Side-chain changes in a nanobody modelled against a pectinesterase domain

The target was a pectinesterase catalytic domain-containing protein from lamiids.

Target sequence: MQRQFFRDCEIYGTIDFICGDATAVFQNCLIEARTPMAKQYNTITAQHREAEDVESGIVLQNCTIKATHDLEKLNNVTTYLGRPWGIFSRTVIMESYIDTLIDPRGWVEWIESTNKSAVSRRPYYLEYKNRGPGAVTKGRVTWASVTTDPNIASNFTVRQFIKGGEWIPANIPRYLDLS

Starting nanobody, numbered sequentially along the chain: QVQLQESGGGLVQAGGSLRLSCAASERTSSFNTIGWFRQGPGKEREFAAAIYTYVNITYYADSVKGRFTISRDNDKNTVYLQMNSLKPDDTAVYYCAASTSNDVDLYYNPGAYDYWGQGTQVTVSS

Modelled complex:
Amino acid sequence: MQRQFFRDCEIYGTIDFICGDATAVFQNCLIEARTPMAKQYNTITAQHREAEDVESGIVLQNCTIKATHDLEKLNNVTTYLGRPWGIFSRTVIMESYIDTLIDPRGWVEWIESTNKSAVSRRPYYLEYKNRGPGAVTKGRVTWASVTTDPNIASNFTVRQFIKGGEWIPANIPRYLDLS
Amino acid sequence: QVQLQESGGGLVQAGGSLRLSCAASERTSSFNTIGWFRQGPGKEREFAAAIYTYVNITYYADSVKGRFTISRDNDKNTVYLQMNSLKPDDTAVYYCAASTSNDVDLYYNPGAYDYWGQGTQVTVSS
Repeated sequence: MQRQFFRDCEIYGTIDFICGDATAVFQNCLIEARTPMAKQYNTITAQHREAEDVESGIVLQNCTIKATHDLEKLNNVTTYLGRPWGIFSRTVIMESYIDTLIDPRGWVEWIESTNKSAVSRRPYYLEYKNRGPGAVTKGRVTWASVTTDPNIASNFTVRQFIKGGEWIPANIPRYLDLS
Repeated sequence: QVQLQESGGGLVQAGGSLRLSCAASERTSSFNTIGWFRQGPGKEREFAAAIYTYVNITYYADSVKGRFTISRDNDKNTVYLQMNSLKPDDTAVYYCAASTSNDVDLYYNPGAYDYWGQGTQVTVSS
């Protein structure tokens, strides 16, 4: 799996629009959920890690997560931070602003369309020092983790998670570590 | 049913060492946190050590820091507590506990732990 670094990007979508099995950090990005089709809900991430020994994951650090203007006016559309496409799906959101759009549960189950007794999913979701009205963690699903311990979060920095100090060109702005 | 079984307790002289084991009926990665608690004579159960299983971050009570080491063996569903430089004040029943709580910061709180072993006695003589 490839190591990826996205800095100062604007990313828009509805369902699973940040997805895949790369080892990726999105830093200082604007992430805007759009209005989905009728009776749909939004999921921002869908990480596809399928084995415990695979080092992939999606990290959002110092990002802004909000609704587009059109979605902001609706009150019948649910938006989640993500859902586990892979059996061992891994997504970390840290030091980010999360607006009102996010359901208090934060995350939603991956529902198989054809197999009711499908493989038990073992996702790893971590939230660390996020801010904003959607960052309240009281209502989060029990299978997502929250912490204020920087020793846990430091495993998911540009320096540690993608080894970015070794390969990101000097002319690309970056934070290697936690703020 | 999750089951936790402690072993390795016993009688040891002050200054000695002892290693406790906690065998789980499931993989230790099924729990967010695994901890050791202890209850001395006439005292309340208190936190000793914990490990956050995903990235093996460890936590210790101040009274044991530097003397106790918690570790896990991913392949054997087992967590260990290596206890060095034992003192008579370390005499207690030691309990293994496991938590599925999503609030990792509560590692020190017995109320955050869903599963408990039966305990193993450690006695440190002078």

All structures and outcomes described here were computed, and none was measured by experiment.

Design 1. The change p.Asp103Gly gave a far worse predicted binder than the starting sequence. Asp103, in CDR3 of the nanobody, had rested against target Val146, and with glycine there the complex could not be modelled with confidence. Glycine removes the side chain and frees the backbone, which may have unsettled a loop whose neighbouring residues hydrogen-bonded to the main chain of Val146. The starting sequence remained the parent sequence.

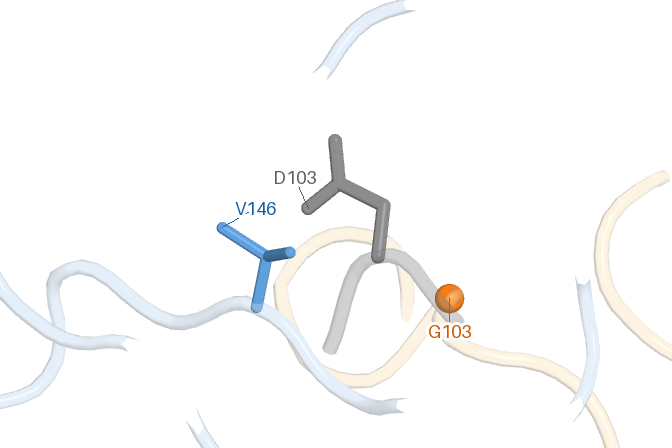
The p.Asp103Gly change beside target Val146, with the old side chain in gray, the new one in orange and target residues in blue. Here and below, any dashes link polar atoms that lie close in one sampled model; only those that persist from model to model count as bonds in the text.

Design 2. Introducing p.Ser29Arg, p.Tyr59Asn and p.Asp103Gln sharply lowered the predicted affinity. In the parent sequence, Ser29 of CDR1 had hydrogen-bonded to target Arg122, Tyr59 of CDR2 had both touched and hydrogen-bonded to target Asp149, and Asp103 had lain against target Val146. The variant had no reliable placement on the target. The shorter asparagine may have been unable to reach Asp149, but the loss could not be assigned to any one change, and all three were discarded.

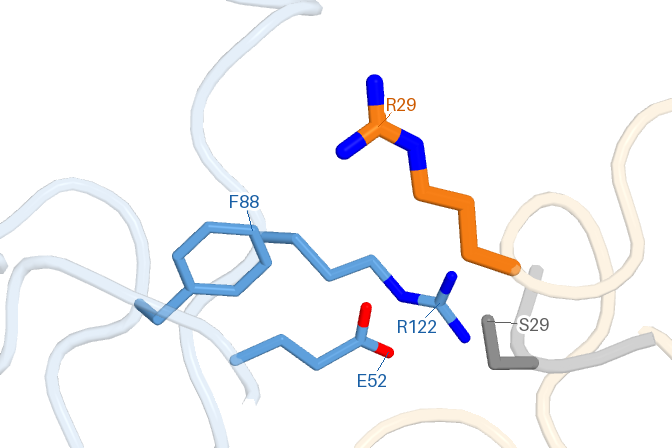
The p.Ser29Arg change with target Glu52, Phe88 and Arg122.

Design 3. With p.Ile57Leu, the nanobody was expected to bind less strongly. Ile57 in CDR2 had fitted against target Asn151 and Ile152, whereas the leucine variant gave no dependable model of the complex. The two side chains are equal in size and similarly hydrophobic but branch at different carbons, so shape probably mattered here. Isoleucine was retained.

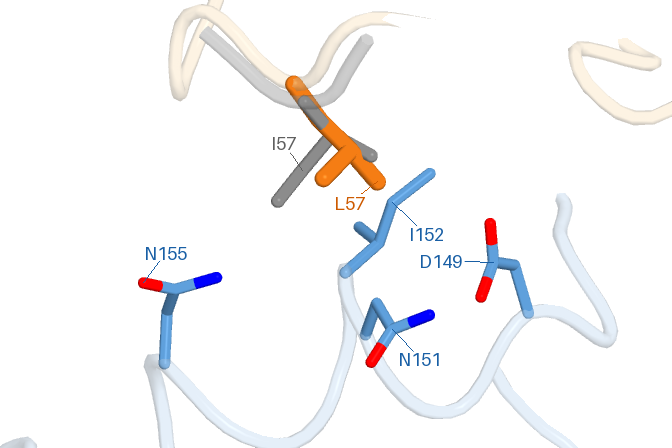
The p.Ile57Leu change with target Asp149, Asn151, Ile152 and Asn155.

Design 4. The predicted affinity of the variant carrying p.Ser29Arg and p.Val104Ala rose above that of the parent sequence. Residue 29 exchanged its hydrogen bond to target Arg122 for a salt bridge with target Glu52, although its positive charge now lay near that of Arg122. In CDR3, Ala104 lost the contact valine had made with target Ile152 but kept the main-chain hydrogen bond to Val146. Binder Tyr52 also gained a hydrogen bond to target Ser145. The new polar contacts may have outweighed the lost packing, though the two changes were not separated. This design became the parent sequence.

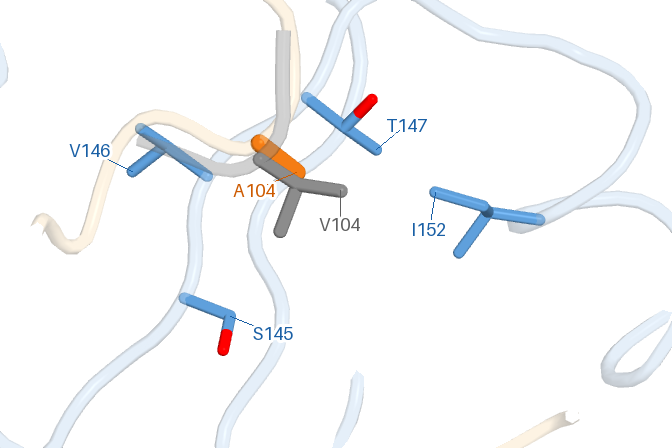
The p.Val104Ala change with target Ser145, Val146, Thr147 and Ile152.

Design 5. The pair p.Tyr52Phe and p.Val55Phe produced a much poorer binder in the prediction. Both positions lie in CDR2, where Tyr52 had hydrogen-bonded to target Tyr124 and Ser145 and touched Ile152, and Val55 had sat against target Asn155. No convincing binding arrangement emerged for the variant. Phenylalanine lacks the hydroxyl of tyrosine and is much bulkier than valine, so lost hydrogen bonding, crowding or both may have been responsible. Neither change was kept.

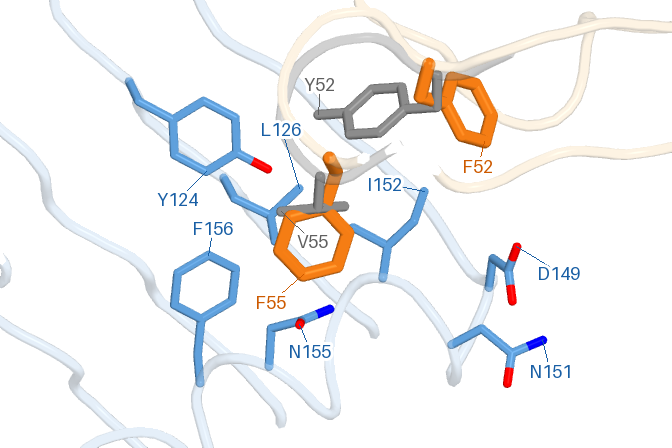
The p.Tyr52Phe and p.Val55Phe changes, laid onto the earlier design's pose, with target Tyr124, Ile152, Asn155 and nearby residues.

Design 6. Introducing p.Tyr52Asn, p.Tyr54Trp and p.Val55Ile into CDR2 raised the predicted affinity, and the nanobody shifted on the target. Asn52 kept the hydrogen bond to target Ser145 but gave up the contacts with Tyr124 and Ile152. Tyr54 had hydrogen-bonded to target Arg49 and Arg90 and leaned on Arg90 and Tyr124; the broader ring of Trp54 lay instead against Arg122, Pro123 and Trp143. Ile55 moved from target Asn155 to Tyr124 and Ser145.

CDR1 also found new partners. Arg29 traded target Glu52 for a salt bridge with Glu109 and bonded to the backbone of Arg121, while Asn32 bonded to the backbone of target Thr142. Binder Arg27 and Arg29 both escaped the like charge of target Arg122. The gain probably reflected this whole rearrangement, and the three changes entered the parent sequence together.

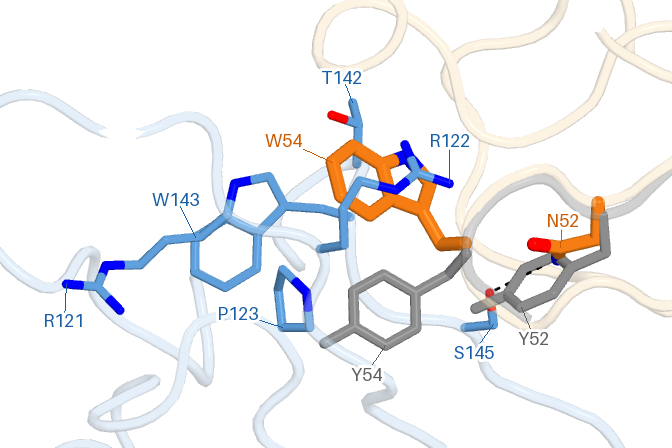
The p.Tyr54Trp and p.Tyr52Asn changes, with the old binder laid onto the new pose, beside target Arg122, Pro123, Trp143 and Ser145.

Design 7. Edited by p.Ala104Ile, the nanobody was predicted to bind more strongly. Alanine had offered only its main-chain hydrogen bond to target Val146. Isoleucine preserved that bond and added side-chain packing against Ser145 and Thr147, suggesting that it covered surface a methyl group could not reach. Nearby, binder Asn102 moved its hydrogen bonds from the backbone of target Thr137 and Arg140 to that of Val141 and Ala144, and binder Ile55 lost contact with Ser145. This design became the parent sequence.

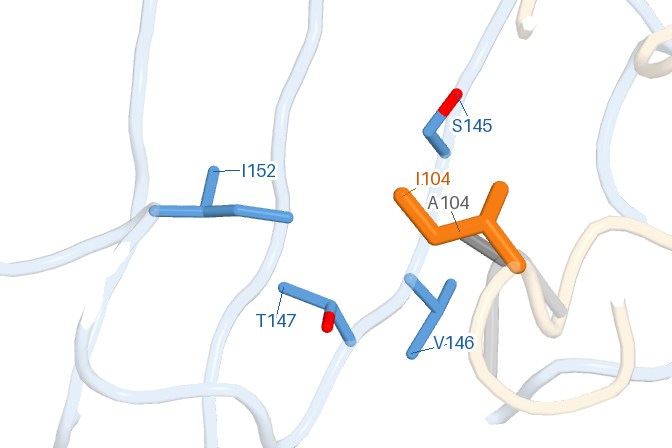
The p.Ala104Ile change with target Ser145, Val146, Thr147 and Ile152.

Design 8. For the variant with p.Arg29Ser, p.Thr33Ser and p.Trp54Tyr, computed affinity sank far below that of the parent sequence. Arg29 had paired with target Glu109, hydrogen-bonded to Ala118, Arg121 and Thr142, and lain against Trp143; serine made no lasting contact. Tyr54 still met target Pro123 and Trp143 but no longer Arg122, which also lost its hydrogen bond to the backbone of binder Thr53. Residue 33 in CDR1 had no steady partner in either form. The smaller side chains at 29 and 54 were therefore the likelier causes, and the design was set aside.

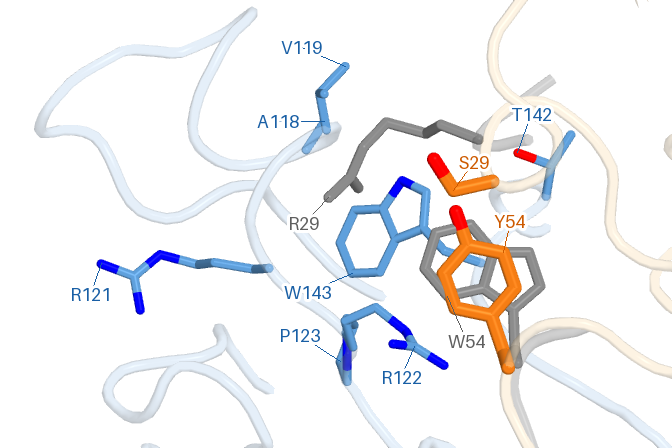
The p.Trp54Tyr and p.Arg29Ser changes with target Arg121, Arg122, Pro123, Trp143 and nearby residues.

Design 9. Together, p.Arg29Phe, p.Phe31Leu and p.Ile57Leu made a worse predicted binder. Phe29 could form neither the salt bridge nor the side-chain hydrogen bonds of arginine, and it only grazed target Val119 and Thr142. Leu31 in CDR1 lost the faint contact phenylalanine had made with Thr142. Leu57 still touched target Ile152, although this substitution had been unfavourable on its own in design 3, so the decline need not have come from position 29 alone. The parent sequence stood.

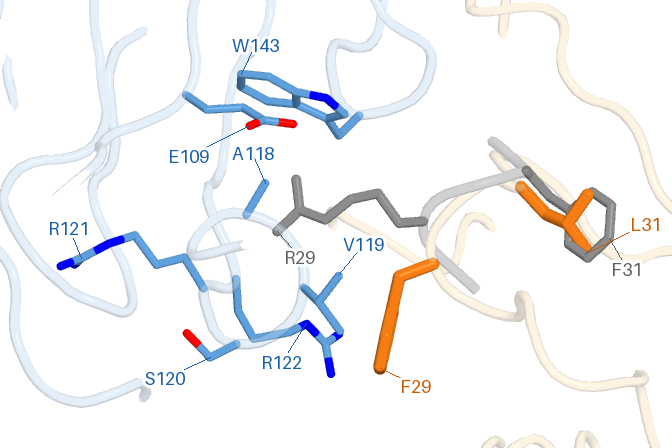
The p.Arg29Phe and p.Phe31Leu changes with target Glu109, Val119, Trp143 and nearby residues.

Design 10. Introducing p.Ser30Lys left the predicted affinity about the same. Serine and lysine alike only brushed target Thr142. This CDR1 position apparently lay at the margin of the interface, where a long, charged side chain could be accommodated without finding a partner. The change was not carried forward.

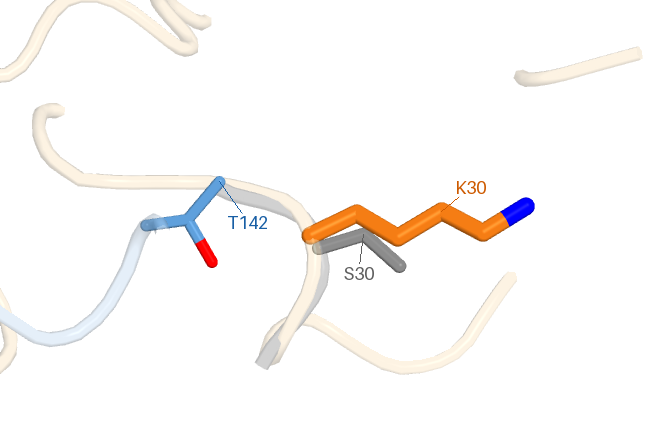
The p.Ser30Lys change beside target Thr142.

Design 11. With p.Trp54Tyr and p.Thr100Val, the nanobody was expected to hold the target less tightly. Tyr54 retained contact with target Trp143 but lost Arg122 and Pro123. Binder Arg29, although unchanged, lost its contacts with target Glu109, Thr142 and Trp143 and came near the like charge of Arg122. Residue 100 in CDR3 scarcely reached Thr142 before or after. The contacts pointed to the smaller ring at 54 as the more probable cause, and both changes were dropped.

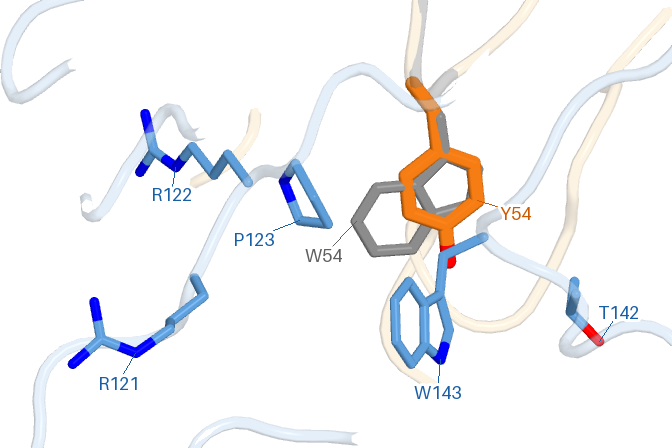
The p.Trp54Tyr change with target Arg121, Arg122, Pro123, Thr142 and Trp143.

Design 12. The modelled affinity of the p.Trp54Met variant fell below that of the parent sequence. Methionine reached target Trp143 but not Arg122 or Pro123, and the backbone of binder Thr53 lost its hydrogen bond to Arg122. Because this change was made alone, it suggested that hydrophobicity was insufficient: a narrow, flexible chain did not span the patch covered by the flat indole ring. Tryptophan was retained.

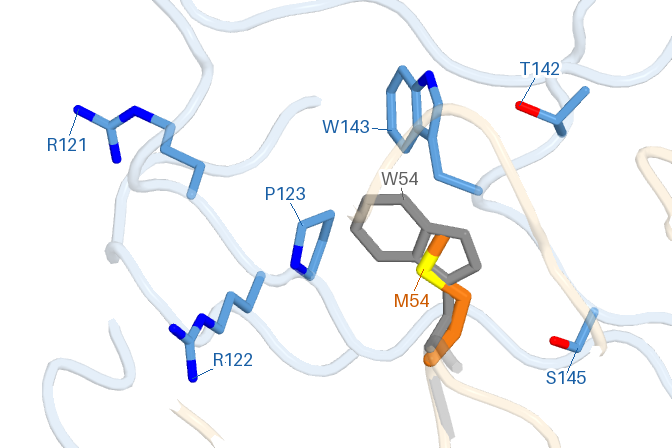
The p.Trp54Met change with target Arg122, Pro123, Trp143 and nearby residues.

Design 13. The combination of p.Arg29Leu and p.Asn32Gln brought essentially no change in predicted binding. Leu29 gave up the salt bridge and the other contacts of arginine and settled against target Arg122. Gln32 kept the hydrogen bonds asparagine had made to target Ser145 and to the backbone of Thr142 and Ala144, and it added packing on Ser145. That serine also gained contact with binder Ile55 while losing its bond to binder Asn52. New packing may have offset the polar losses; in any case, the Glu109 salt bridge was dispensable in this combination. The parent sequence was unchanged.

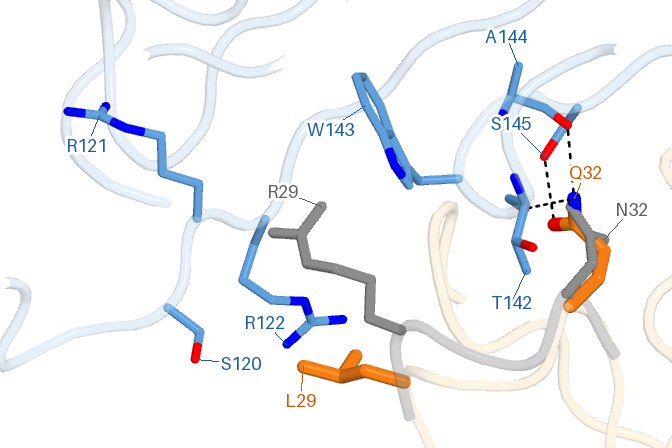
The p.Arg29Leu and p.Asn32Gln changes with target Arg122, Thr142, Ala144, Ser145 and nearby residues.

Design 14. Introducing p.Arg27Met and p.Ile55Thr greatly lowered the predicted affinity. Arg27 in CDR1 had rested on target Val119, whereas methionine found no stable partner. Thr55 still met target Tyr124, but with a smaller, more polar side chain that may have suited the aromatic ring less well. These modest differences in contact did not fully explain so large a decline. Neither change was adopted.

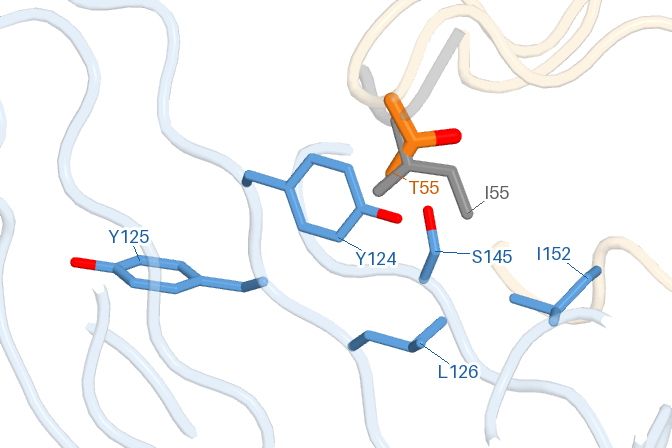
The p.Ile55Thr change with target Tyr124, Tyr125, Leu126, Ser145 and Ile152.

Design 15. Edited by p.Arg29Ser, p.Asn32Ser and p.Thr53Ser, the nanobody was predicted to bind far less strongly. Ser29 again made no lasting contact. Ser32 lost the hydrogen bonds to target Thr142, Ala144 and Ser145, keeping only a light touch on Thr142. In CDR2, Ser53 merely skimmed target Arg122 where the threonine backbone had bonded to it, and Asn52 lost its bond to target Ser145. Shortening several side chains at once probably dismantled this polar network, and the design was discarded.

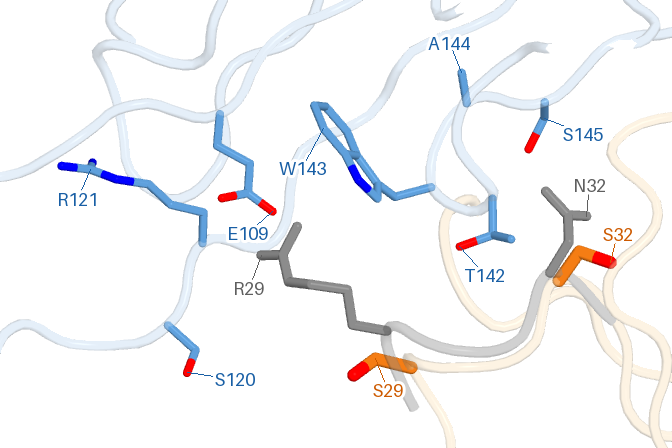
The p.Arg29Ser and p.Asn32Ser changes with target Glu109, Thr142, Ala144, Ser145 and nearby residues.

Design 16. With p.Ser30Gly and p.Asn102Met, the predicted affinity dropped far beneath that of the parent sequence. The variant could not be placed reliably on the target. Asn102 in CDR3 had lain against target Arg140 and hydrogen-bonded to the backbone of Val141, Ala144 and Val146, and methionine has no amide to reproduce the side-chain bonds. Ser30 had hardly touched the target and had tolerated lysine, which made position 102 the likelier cause, although glycine may also have loosened CDR1. Both changes were rejected.

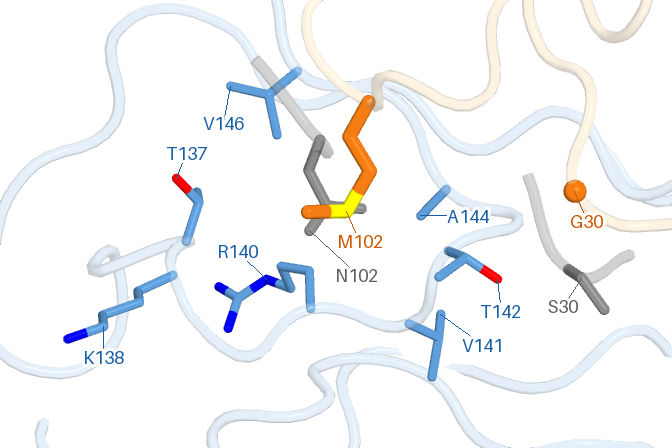
The p.Asn102Met and p.Ser30Gly changes with target Arg140, Val141, Thr142, Ala144, Val146 and nearby residues.

Design 17. The single change p.Trp54Arg yielded a far worse predicted binder. Arg54 touched only target Trp143, and binder Arg29 lost its contacts with target Glu109, Thr142 and Trp143. Like tyrosine and methionine, arginine failed to cover the whole patch occupied by tryptophan. Its positive charge, in a region already holding target Arg121 and Arg122, may have added to the penalty. The change was not kept.

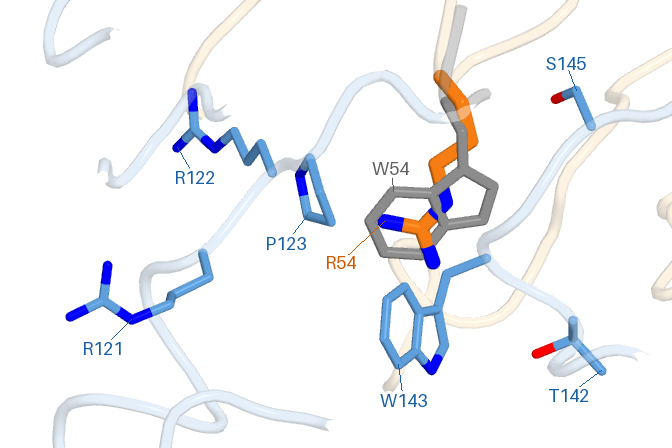
The p.Trp54Arg change with target Arg121, Arg122, Pro123, Trp143 and nearby residues.

Design 7 was the best overall, with a confidently modelled interface and far better predicted binding than the starting nanobody. It carried p.Ser29Arg, p.Tyr52Asn, p.Tyr54Trp, p.Val55Ile and p.Val104Ile.

Final sequence: QVQLQESGGGLVQAGGSLRLSCAASERTRSFNTIGWFRQGPGKEREFAAAINTWINITYYADSVKGRFTISRDNDKNTVYLQMNSLKPDDTAVYYCAASTSNDIDLYYNPGAYDYWGQGTQVTVSS

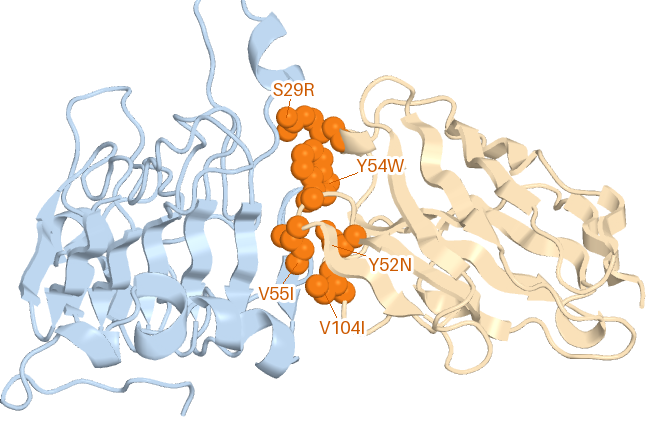
The whole final complex, with the target in pale blue, the binder in pale orange and the side chains that differ from the start as orange spheres.

The predictions favoured a binder that combined hydrogen bonds along target residues 141 to 148 with close packing beside them. In CDR3, this meant Asn102 addressing the target backbone, a bulky aliphatic Ile104 over Ser145 and Thr147, main-chain bonds from both to Val146, and Asp105 bonding to Thr147 and Thr148. In CDR2, they favoured the broad ring of Trp54 across target Arg122, Pro123 and Trp143, with isoleucines at 55 and 57 against target Tyr124 and Ile152. In CDR1, they favoured an amide at 32 that reached the target backbone and Ser145, and a side chain at 29 that engaged the target, either arginine at Glu109 or, alongside Gln32, leucine at Arg122. Position 30 had room for lysine.

The clearest changes to avoid, each predicted to weaken binding on its own, were methionine or arginine at 54 and, in the starting sequence, glycine at 103 and leucine at 57. The predictions also disfavoured serine at 29 or 32, a return to tyrosine at 54, threonine at 55, and methionine at 27 or 102, although these were seen only in combination with other changes.